# An antibody Fv against a Roseateles surface antigen domain-containing protein

Target sequence: MTMLRSVLSCSSLVLVMTLTAGSAQAAGEMAILKNTVVTRFNAADNALMKNAVDQALAAEQDGTVINWNNEKTRASGQVTALARYEAAGLACRKLRIRNEFGKRMDQADYKFCEKPAGQWKLVGLDLDPN

Starting Fv, numbered sequentially along each chain: VH: QVQLQESGAELVRPGASVKLSCKASGYTSTSKKFNWVKQRPGQGLEWIGNINTKDGSTNYNQKFKDKATLTVDKSSNTAYIQLSSPTSEDSAVYYCTRLYNDVFYWGQGTTLTVSA VL: DIQLTQSPALMSASPGEKVTMTCSASSSIISMYWYQQKPRSSPKPWIYLVSLLASGVPARFSGSGSGTSYSLTISSMEAEDAATYYCQQQTPSFGTFGGGTKLELK

The two are predicted to dock like this:
Amino acid sequence: MTMLRSVLSCSSLVLVMTLTAGSAQAAGEMAILKNTVVTRFNAADNALMKNAVDQALAAEQDGTVINWNNEKTRASGQVTALARYEAAGLACRKLRIRNEFGKRMDQADYKFCEKPAGQWKLVGLDLDPN
Amino acid sequence: QVQLQESGAELVRPGASVKLSCKASGYTSTSKKFNWVKQRPGQGLEWIGNINTKDGSTNYNQKFKDKATLTVDKSSNTAYIQLSSPTSEDSAVYYCTRLYNDVFYWGQGTTLTVSA
Amino acid sequence: DIQLTQSPALMSASPGEKVTMTCSASSSIISMYWYQQKPRSSPKPWIYLVSLLASGVPARFSGSGSGTSYSLTISSMEAEDAATYYCQQQTPSFGTFGGGTKLELK
């Protein structure tokens, strides 16, 4: 059994936050997430997390909380919609993302921007979270 | 807009303790971190550390852990950097900065000269 | 910890020349910020999020890059572009700056 399938599968690099497989964006997202519980998520877990992220980004109200869990795995999470802001003319939003896998947990605030309009991309961690 | 007003230039002798200040204005009551950056003449920018005005927690660049002490007075929204046992290597411009919506807003800088 | 290496440390260009300077990261990152600093002035935000120009930055500037390699380009050098340019990475660590590229008018 080779490890190549887990690295090159359409589910491992692309479904974490915002992007399709093989992009520079996906490589950068993996670098941000490499020491987080997300590395333990399978494809179904990642799809659930991505769906929660998409819902939180679209939420009208700041403070909206989207919960998810996978009953077949130990994965669960919570995404909280935080403040919208503008960066060099781009619409942006902060999300608080809490992920759990069994007893392991992490949480961080993340920044997303529409680049282009209608397509959210992870642009980094919030270095000054409230 | 965040405005950062730093204290005036300082001339000190080696070993004399020095404390520089940075007052922020033009933002809401939401707590934010102050960052401090050192720039020696003709040199690059070095991040010293930051302090969270909400709870006073600090994060230091390991290089400066034994040199700099960051404090804040939340009531006046003023951050301080104290340099212990200054030497000529501490002669520099010290900037305070705040990160807001993906950019640092910078004070005008405080020149510290350590001269025998 | 991520290290940023800017190249070259010093360069010069005549008016009208194309200028390219680089910022290399020790491991893959997702975003890059650039600042312009002139003598006796504080750094000014110049390029956000790899490629987005800060307000008031002339269109002759552009930013690009991905993974570990990023660049700032001036399509046609002008006298006021002489300055020191710093790259900064803010994710996943705080406040990592490159060593700077000093651009002089030739």

Every structure and binding outcome here was computed rather than measured.

## The CDR-L1 and CDR-H1 loops

The predicted consequence of light-chain I29V was a loss of binding. Ile29 had only grazed target Gly28, and the shorter valine made no steady contact. Light-chain Thr91 also let go of target Gly124 and Leu125, suggesting an indirect effect.

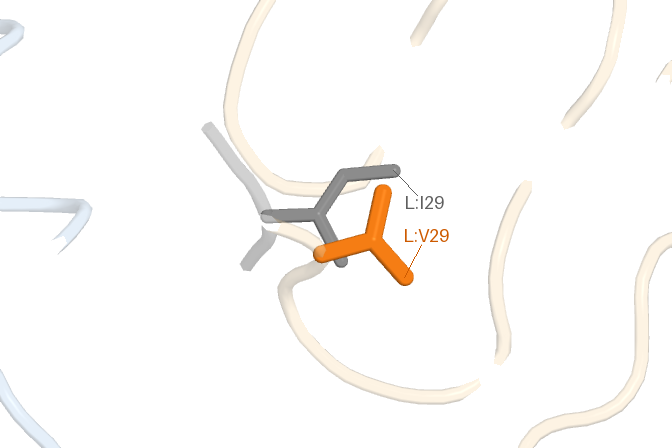
Light-chain I29V, with the old binder overlaid on the new pose: old side chain gray, new orange, and no target residue (blue in other close-ups) near enough to draw. Each close-up shows one of several predicted models, with close polar atoms joined by dashes; some don't hold up in repeat predictions, and the text doesn't count them.

As I read the prediction, heavy-chain S31T was a large loss for binding. Ser31 had no steady partner, yet the mutant could not be placed reliably on the target. Threonine's extra methyl may have fitted the loop poorly, but the contacts gave no explanation.

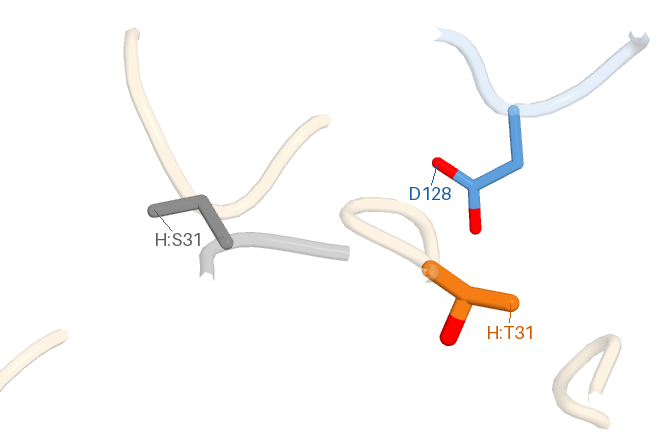
Heavy-chain S31T, overlaid on the earlier pose, with target Asp128.

Heavy-chain T30R left the modelled binder about as sticky as before. Thr30 had rested against target Asn130, whereas arginine only brushed Asn130 and Asp128, forming no salt bridge. The starting design remained the template, the best so far and the basis for the next mutant.

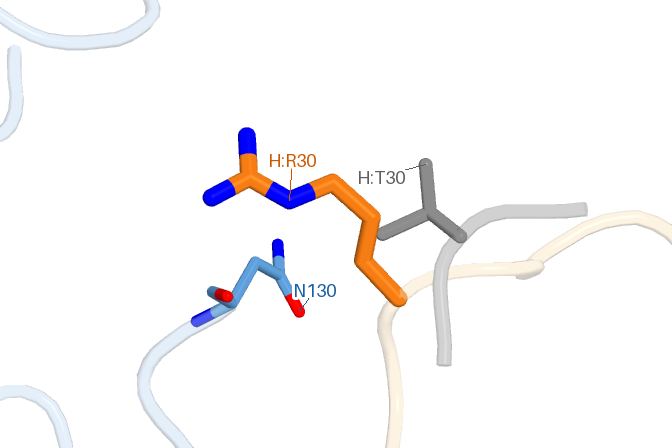
Heavy-chain T30R with target Asn130.

## CDR-L2 and the surrounding loops

For light-chain V50T, the predicted binding outlook was positive, and this mutant became the template. Neither valine nor the similarly shaped but polar threonine held the target. The benefit was probably indirect: heavy-chain Lys32 gained a salt bridge to target Asp128, a hydrogen bond to the Pro129 backbone and contact with Asn130, although light-chain Thr91 lost its hydrogen bond to Leu125.

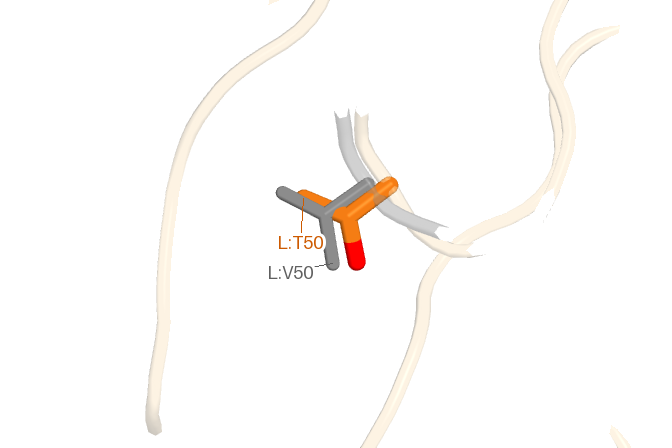
Light-chain V50T, with no target residue near enough to draw.

Once heavy-chain D102M and light-chain L52M/P92V were introduced, the Fv was predicted to bind far more weakly, with no dependable pose. Asp102 had hydrogen-bonded to target Tyr85 and paired with Lys111, a charge pairing that methionine cannot supply. Leu52 had covered target Ala87, Ala88 and Leu90, while Pro92 skimmed Leu125 and Leu127. No single substitution could be blamed.

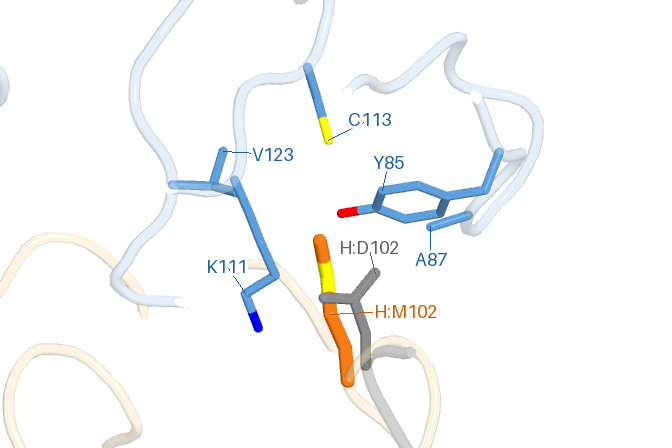
Heavy-chain D102M with target Tyr85, Ala87, Lys111, Cys113 and Val123.

The computed consequence of light-chain S28M/L49Y/T91Y was a large loss, again without a credible complex. Ser28 had touched target Ala27, Leu49 had leaned on Val123, and Thr91 had no stable partner. Every replacement was bulkier, so crowding was a plausible cause.

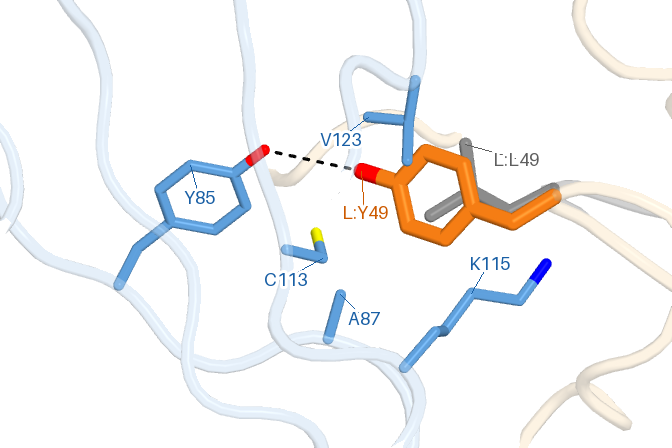
Light-chain L49Y with target Tyr85, Ala87, Cys113, Lys115 and Val123.

I read light-chain I29L/Y33F/L49S as a predicted loss for binding. Leu29 grazed target Ile32 and Leu33 instead of Gly28, and Phe33 settled against Leu127, where tyrosine had only skimmed Lys111 and Val123. However, the small, polar Ser49 scarcely reached Val123, and heavy-chain Lys33 lost its hydrogen bonds to target Leu127 and Asp128. These losses may have outweighed the new hydrophobic contact.

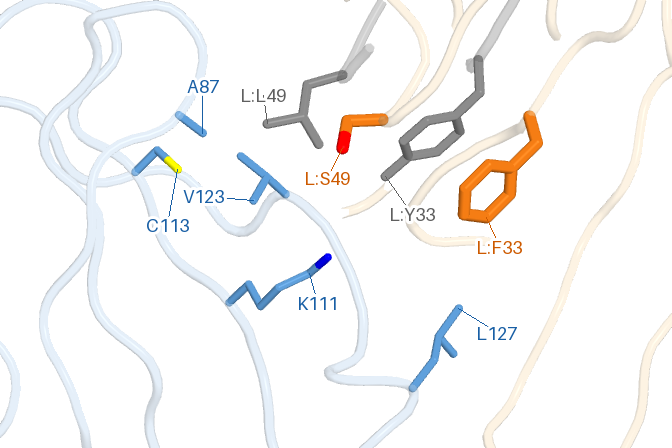
Light-chain Y33F/L49S with target Ala87, Lys111, Cys113, Val123 and Leu127.

## Around target Ile32, Leu127 and Asp128

Light-chain I29V, now on the V50T template, made the modelled binder far less sticky. Valine brushed target Gly28 and Ala31, much as isoleucine had brushed Gly28. The more telling change may have been elsewhere, as heavy-chain Lys32 lost its salt bridge to target Asp128.

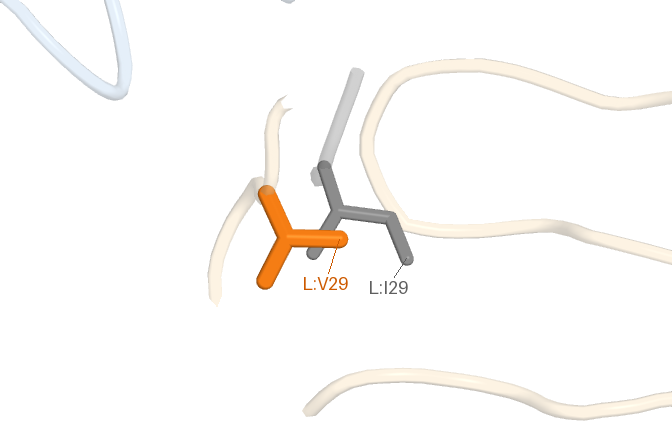
Light-chain I29V, with no target residue near enough to draw.

For heavy-chain K32S/L99Y with light-chain I30S, the predicted outlook was strongly negative, and no trustworthy pose emerged. Lys32 had held target Asp128 through Asn130, Leu99 had lain against Leu127, and Ile30 had nestled among Gly28, Glu29, Ile32, Leu122 and Val123. The serines gave up a charge and a hydrophobic anchor while tyrosine added bulk, and any of these could have mattered.

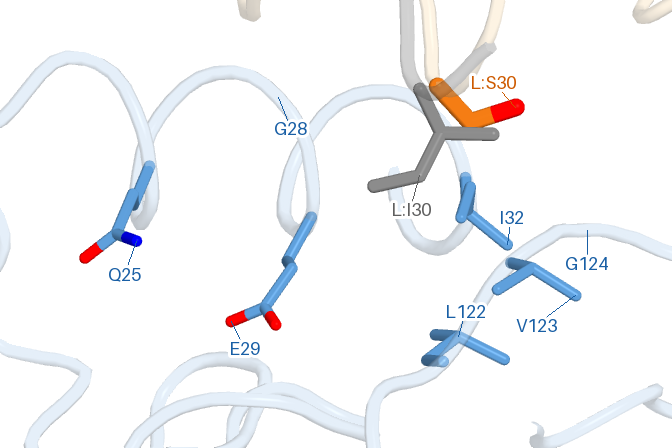
Light-chain I30S with target Gly28, Glu29, Ile32, Leu122 and Val123 among its neighbours.

With light-chain Q90A introduced, the Fv became a far weaker binder in the prediction. Alanine kept glutamine's contact with target Leu127, so the local contacts explained little. Light-chain Ser51 gained a hydrogen bond to target Lys115, but the salt bridge between heavy-chain Lys32 and target Asp128 again disappeared.

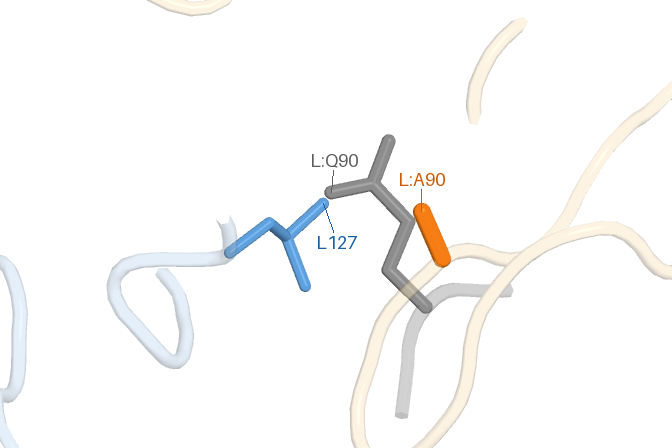
Light-chain Q90A with target Leu127.

## Target Lys115 and the interface rim

The predicted consequence of light-chain S51D/L52F/F94S was a gain, and this mutant became the template. Ser51 had merely grazed target Lys115, whereas the negatively charged Asp51 formed a salt bridge with it. Phe52 covered the same nonpolar patch as leucine (Ala87, Ala88 and Leu90) with a broader side chain, and Ser94 gave up a faint contact with Leu127.

The pose also shifted, bringing light-chain Ser27, Ser28 and Ile30 against target Lys34, Ile32 and Leu33, respectively, while heavy-chain Asp102 lost its hydrogen bond to Tyr85. The new charge pair was an attractive explanation, but no mutant isolated it.

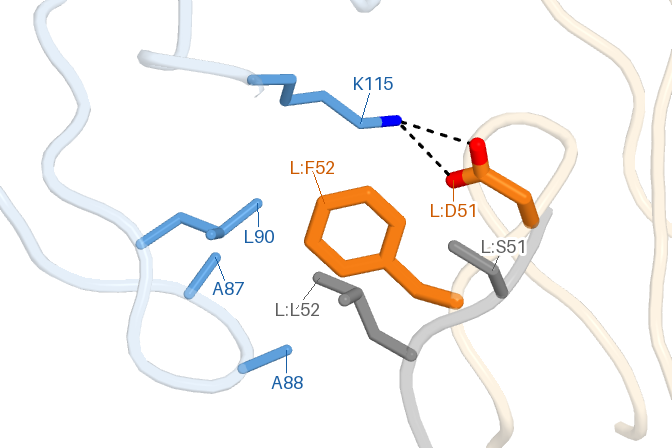
Light-chain S51D/L52F with target Ala87, Ala88, Leu90 and Lys115.

To my eye, heavy-chain S31G was a non-event for predicted binding. Ser31 now hydrogen-bonded to target Asp128, and glycine, lacking the hydroxyl, kept only a slight touch. A new hydrogen bond from heavy-chain Lys32 to target Asn130 may have compensated.

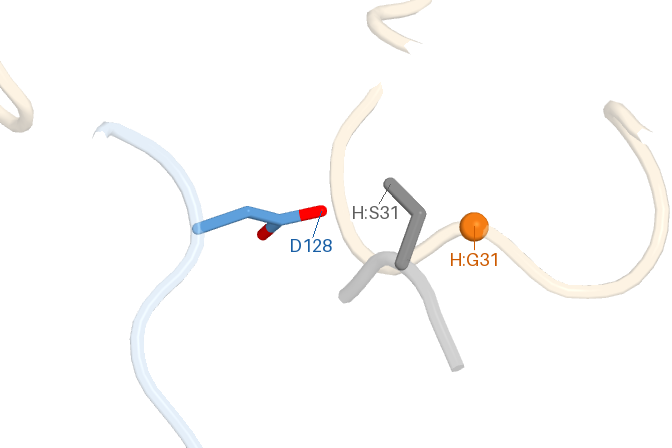
Heavy-chain S31G with target Asp128.

Light-chain Q90A, repeated on this template, left the modelled binder no more or less sticky. Both side chains met target Leu127, and light-chain Pro92 picked up Pro129. The earlier penalty therefore seemed to depend on the surrounding pose.

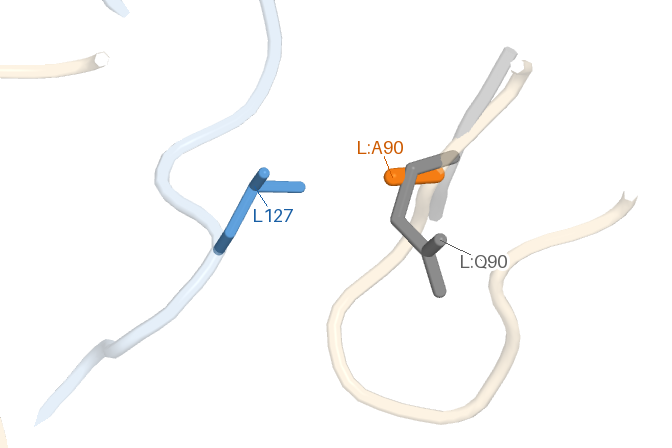
Light-chain Q90A with target Leu127.

For light-chain I29V on this template, the predicted outlook was neutral. Isoleucine and valine both just brushed target Ile32, and other contacts held. Unlike before, shortening this side chain apparently disturbed nothing elsewhere.

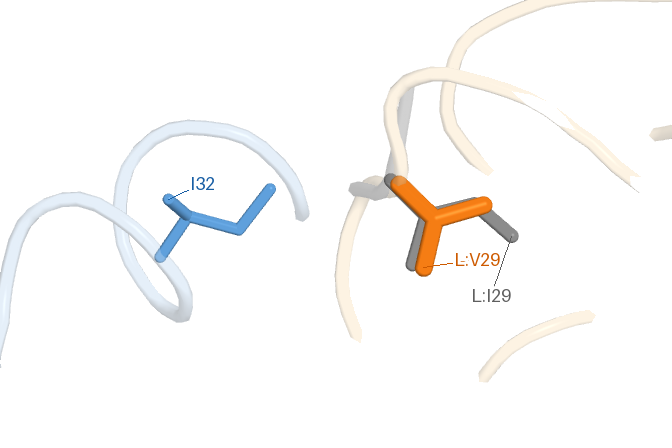
Light-chain I29V, with the old binder overlaid on the new pose, beside target Ile32.

## Target Lys111 and the Ala87–Leu90 patch

Once heavy-chain D102Q and light-chain L49K/F52D were introduced, predicted binding became far weaker and the pose uncertain. Glutamine removed the charge that had paired with target Lys111. Lys49 and Asp52 put charges where hydrophobic residues had met Val123 and the Ala87, Ala88 and Leu90 patch. Each was a plausible mismatch.

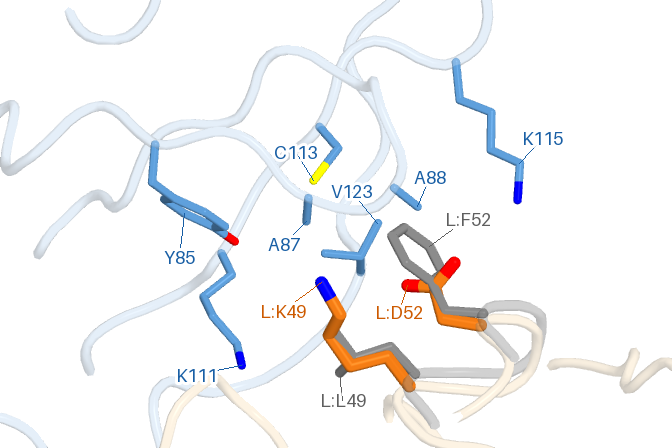
Light-chain L49K/F52D with target Ala87, Ala88, Lys111, Lys115 and Val123 among their neighbours.

The computed consequence of light-chain Y33D/D51S/F52A was a large loss. Asp33 abandoned tyrosine's contact with target Leu127, Ser51 could not sustain the Lys115 salt bridge, and Ala52 only skimmed Ala88. The pose shifted and heavy-chain Asp102 regained its hydrogen bond to target Tyr85, apparently too little to compensate.

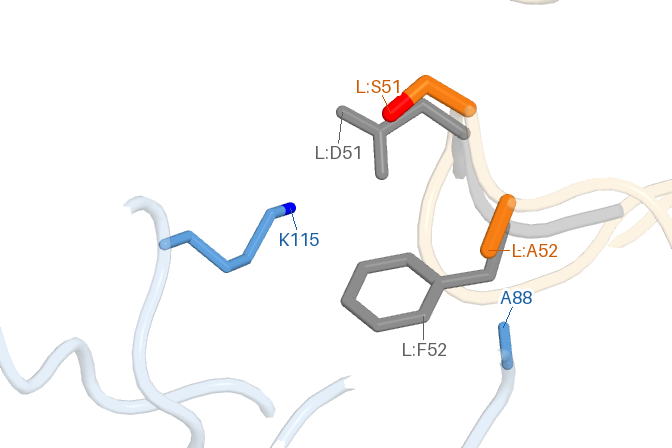
Light-chain D51S/F52A, with the old binder overlaid on the new pose, beside target Ala88 and Lys115.

As I read the prediction, heavy-chain D102W was a large loss for binding. Tryptophan spread across target Tyr85, Lys111, Cys113 and Val123 but forfeited aspartate's salt bridge to Lys111, and CDR-L1 lost contact with Leu33 and Lys34. The broader contact seemed a poor substitute for the charge pair.

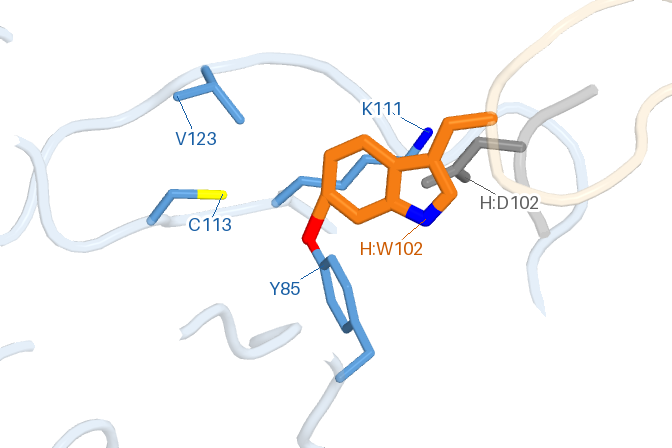
Heavy-chain D102W with target Tyr85, Lys111, Cys113 and Val123.

## The whole interface

The best design carried light-chain V50T/S51D/L52F/F94S and an unchanged heavy chain. It was predicted to bind far better than the start, with a confidently modelled interface.

Final sequence: VH: QVQLQESGAELVRPGASVKLSCKASGYTSTSKKFNWVKQRPGQGLEWIGNINTKDGSTNYNQKFKDKATLTVDKSSNTAYIQLSSPTSEDSAVYYCTRLYNDVFYWGQGTTLTVSA VL: DIQLTQSPALMSASPGEKVTMTCSASSSIISMYWYQQKPRSSPKPWIYLTDFLASGVPARFSGSGSGTSYSLTISSMEAEDAATYYCQQQTPSSGTFGGGTKLELK

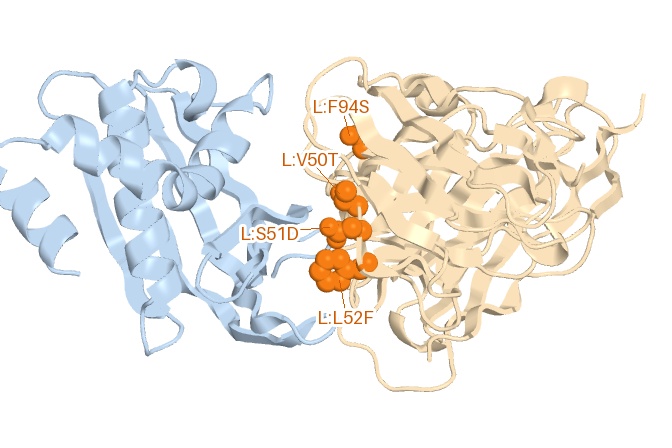
The final complex, with the target pale blue, the binder pale orange and the substituted side chains as orange spheres.

The predictions favored acidic side chains opposite the target's lysines: heavy-chain Asp102 at Lys111 and light-chain Asp51 at Lys115. They also favored hydrophobic cover from light-chain Phe52 over Ala87, Ala88 and Leu90, Leu49 on Val123, and Ile30 among Leu33, Tyr110, Leu122 and Leu125, although these positions were changed only in combinations.

Target Leu127 was surrounded by heavy-chain Leu99 and Phe104 and light-chain Tyr33, Gln90 and Pro92, a largely nonpolar pocket. Heavy-chain Ser31, Lys32 and Lys33 supplied hydrogen bonds to Asp128 and the Leu127 backbone.

The predictions argued against removing the charge at heavy-chain 102, placing threonine at heavy-chain 31, or combining substitutions that shrank or charged the hydrophobic anchors. Light-chain 29 and 90 tolerated smaller side chains only on the last template, so they were safest left as isoleucine and glutamine.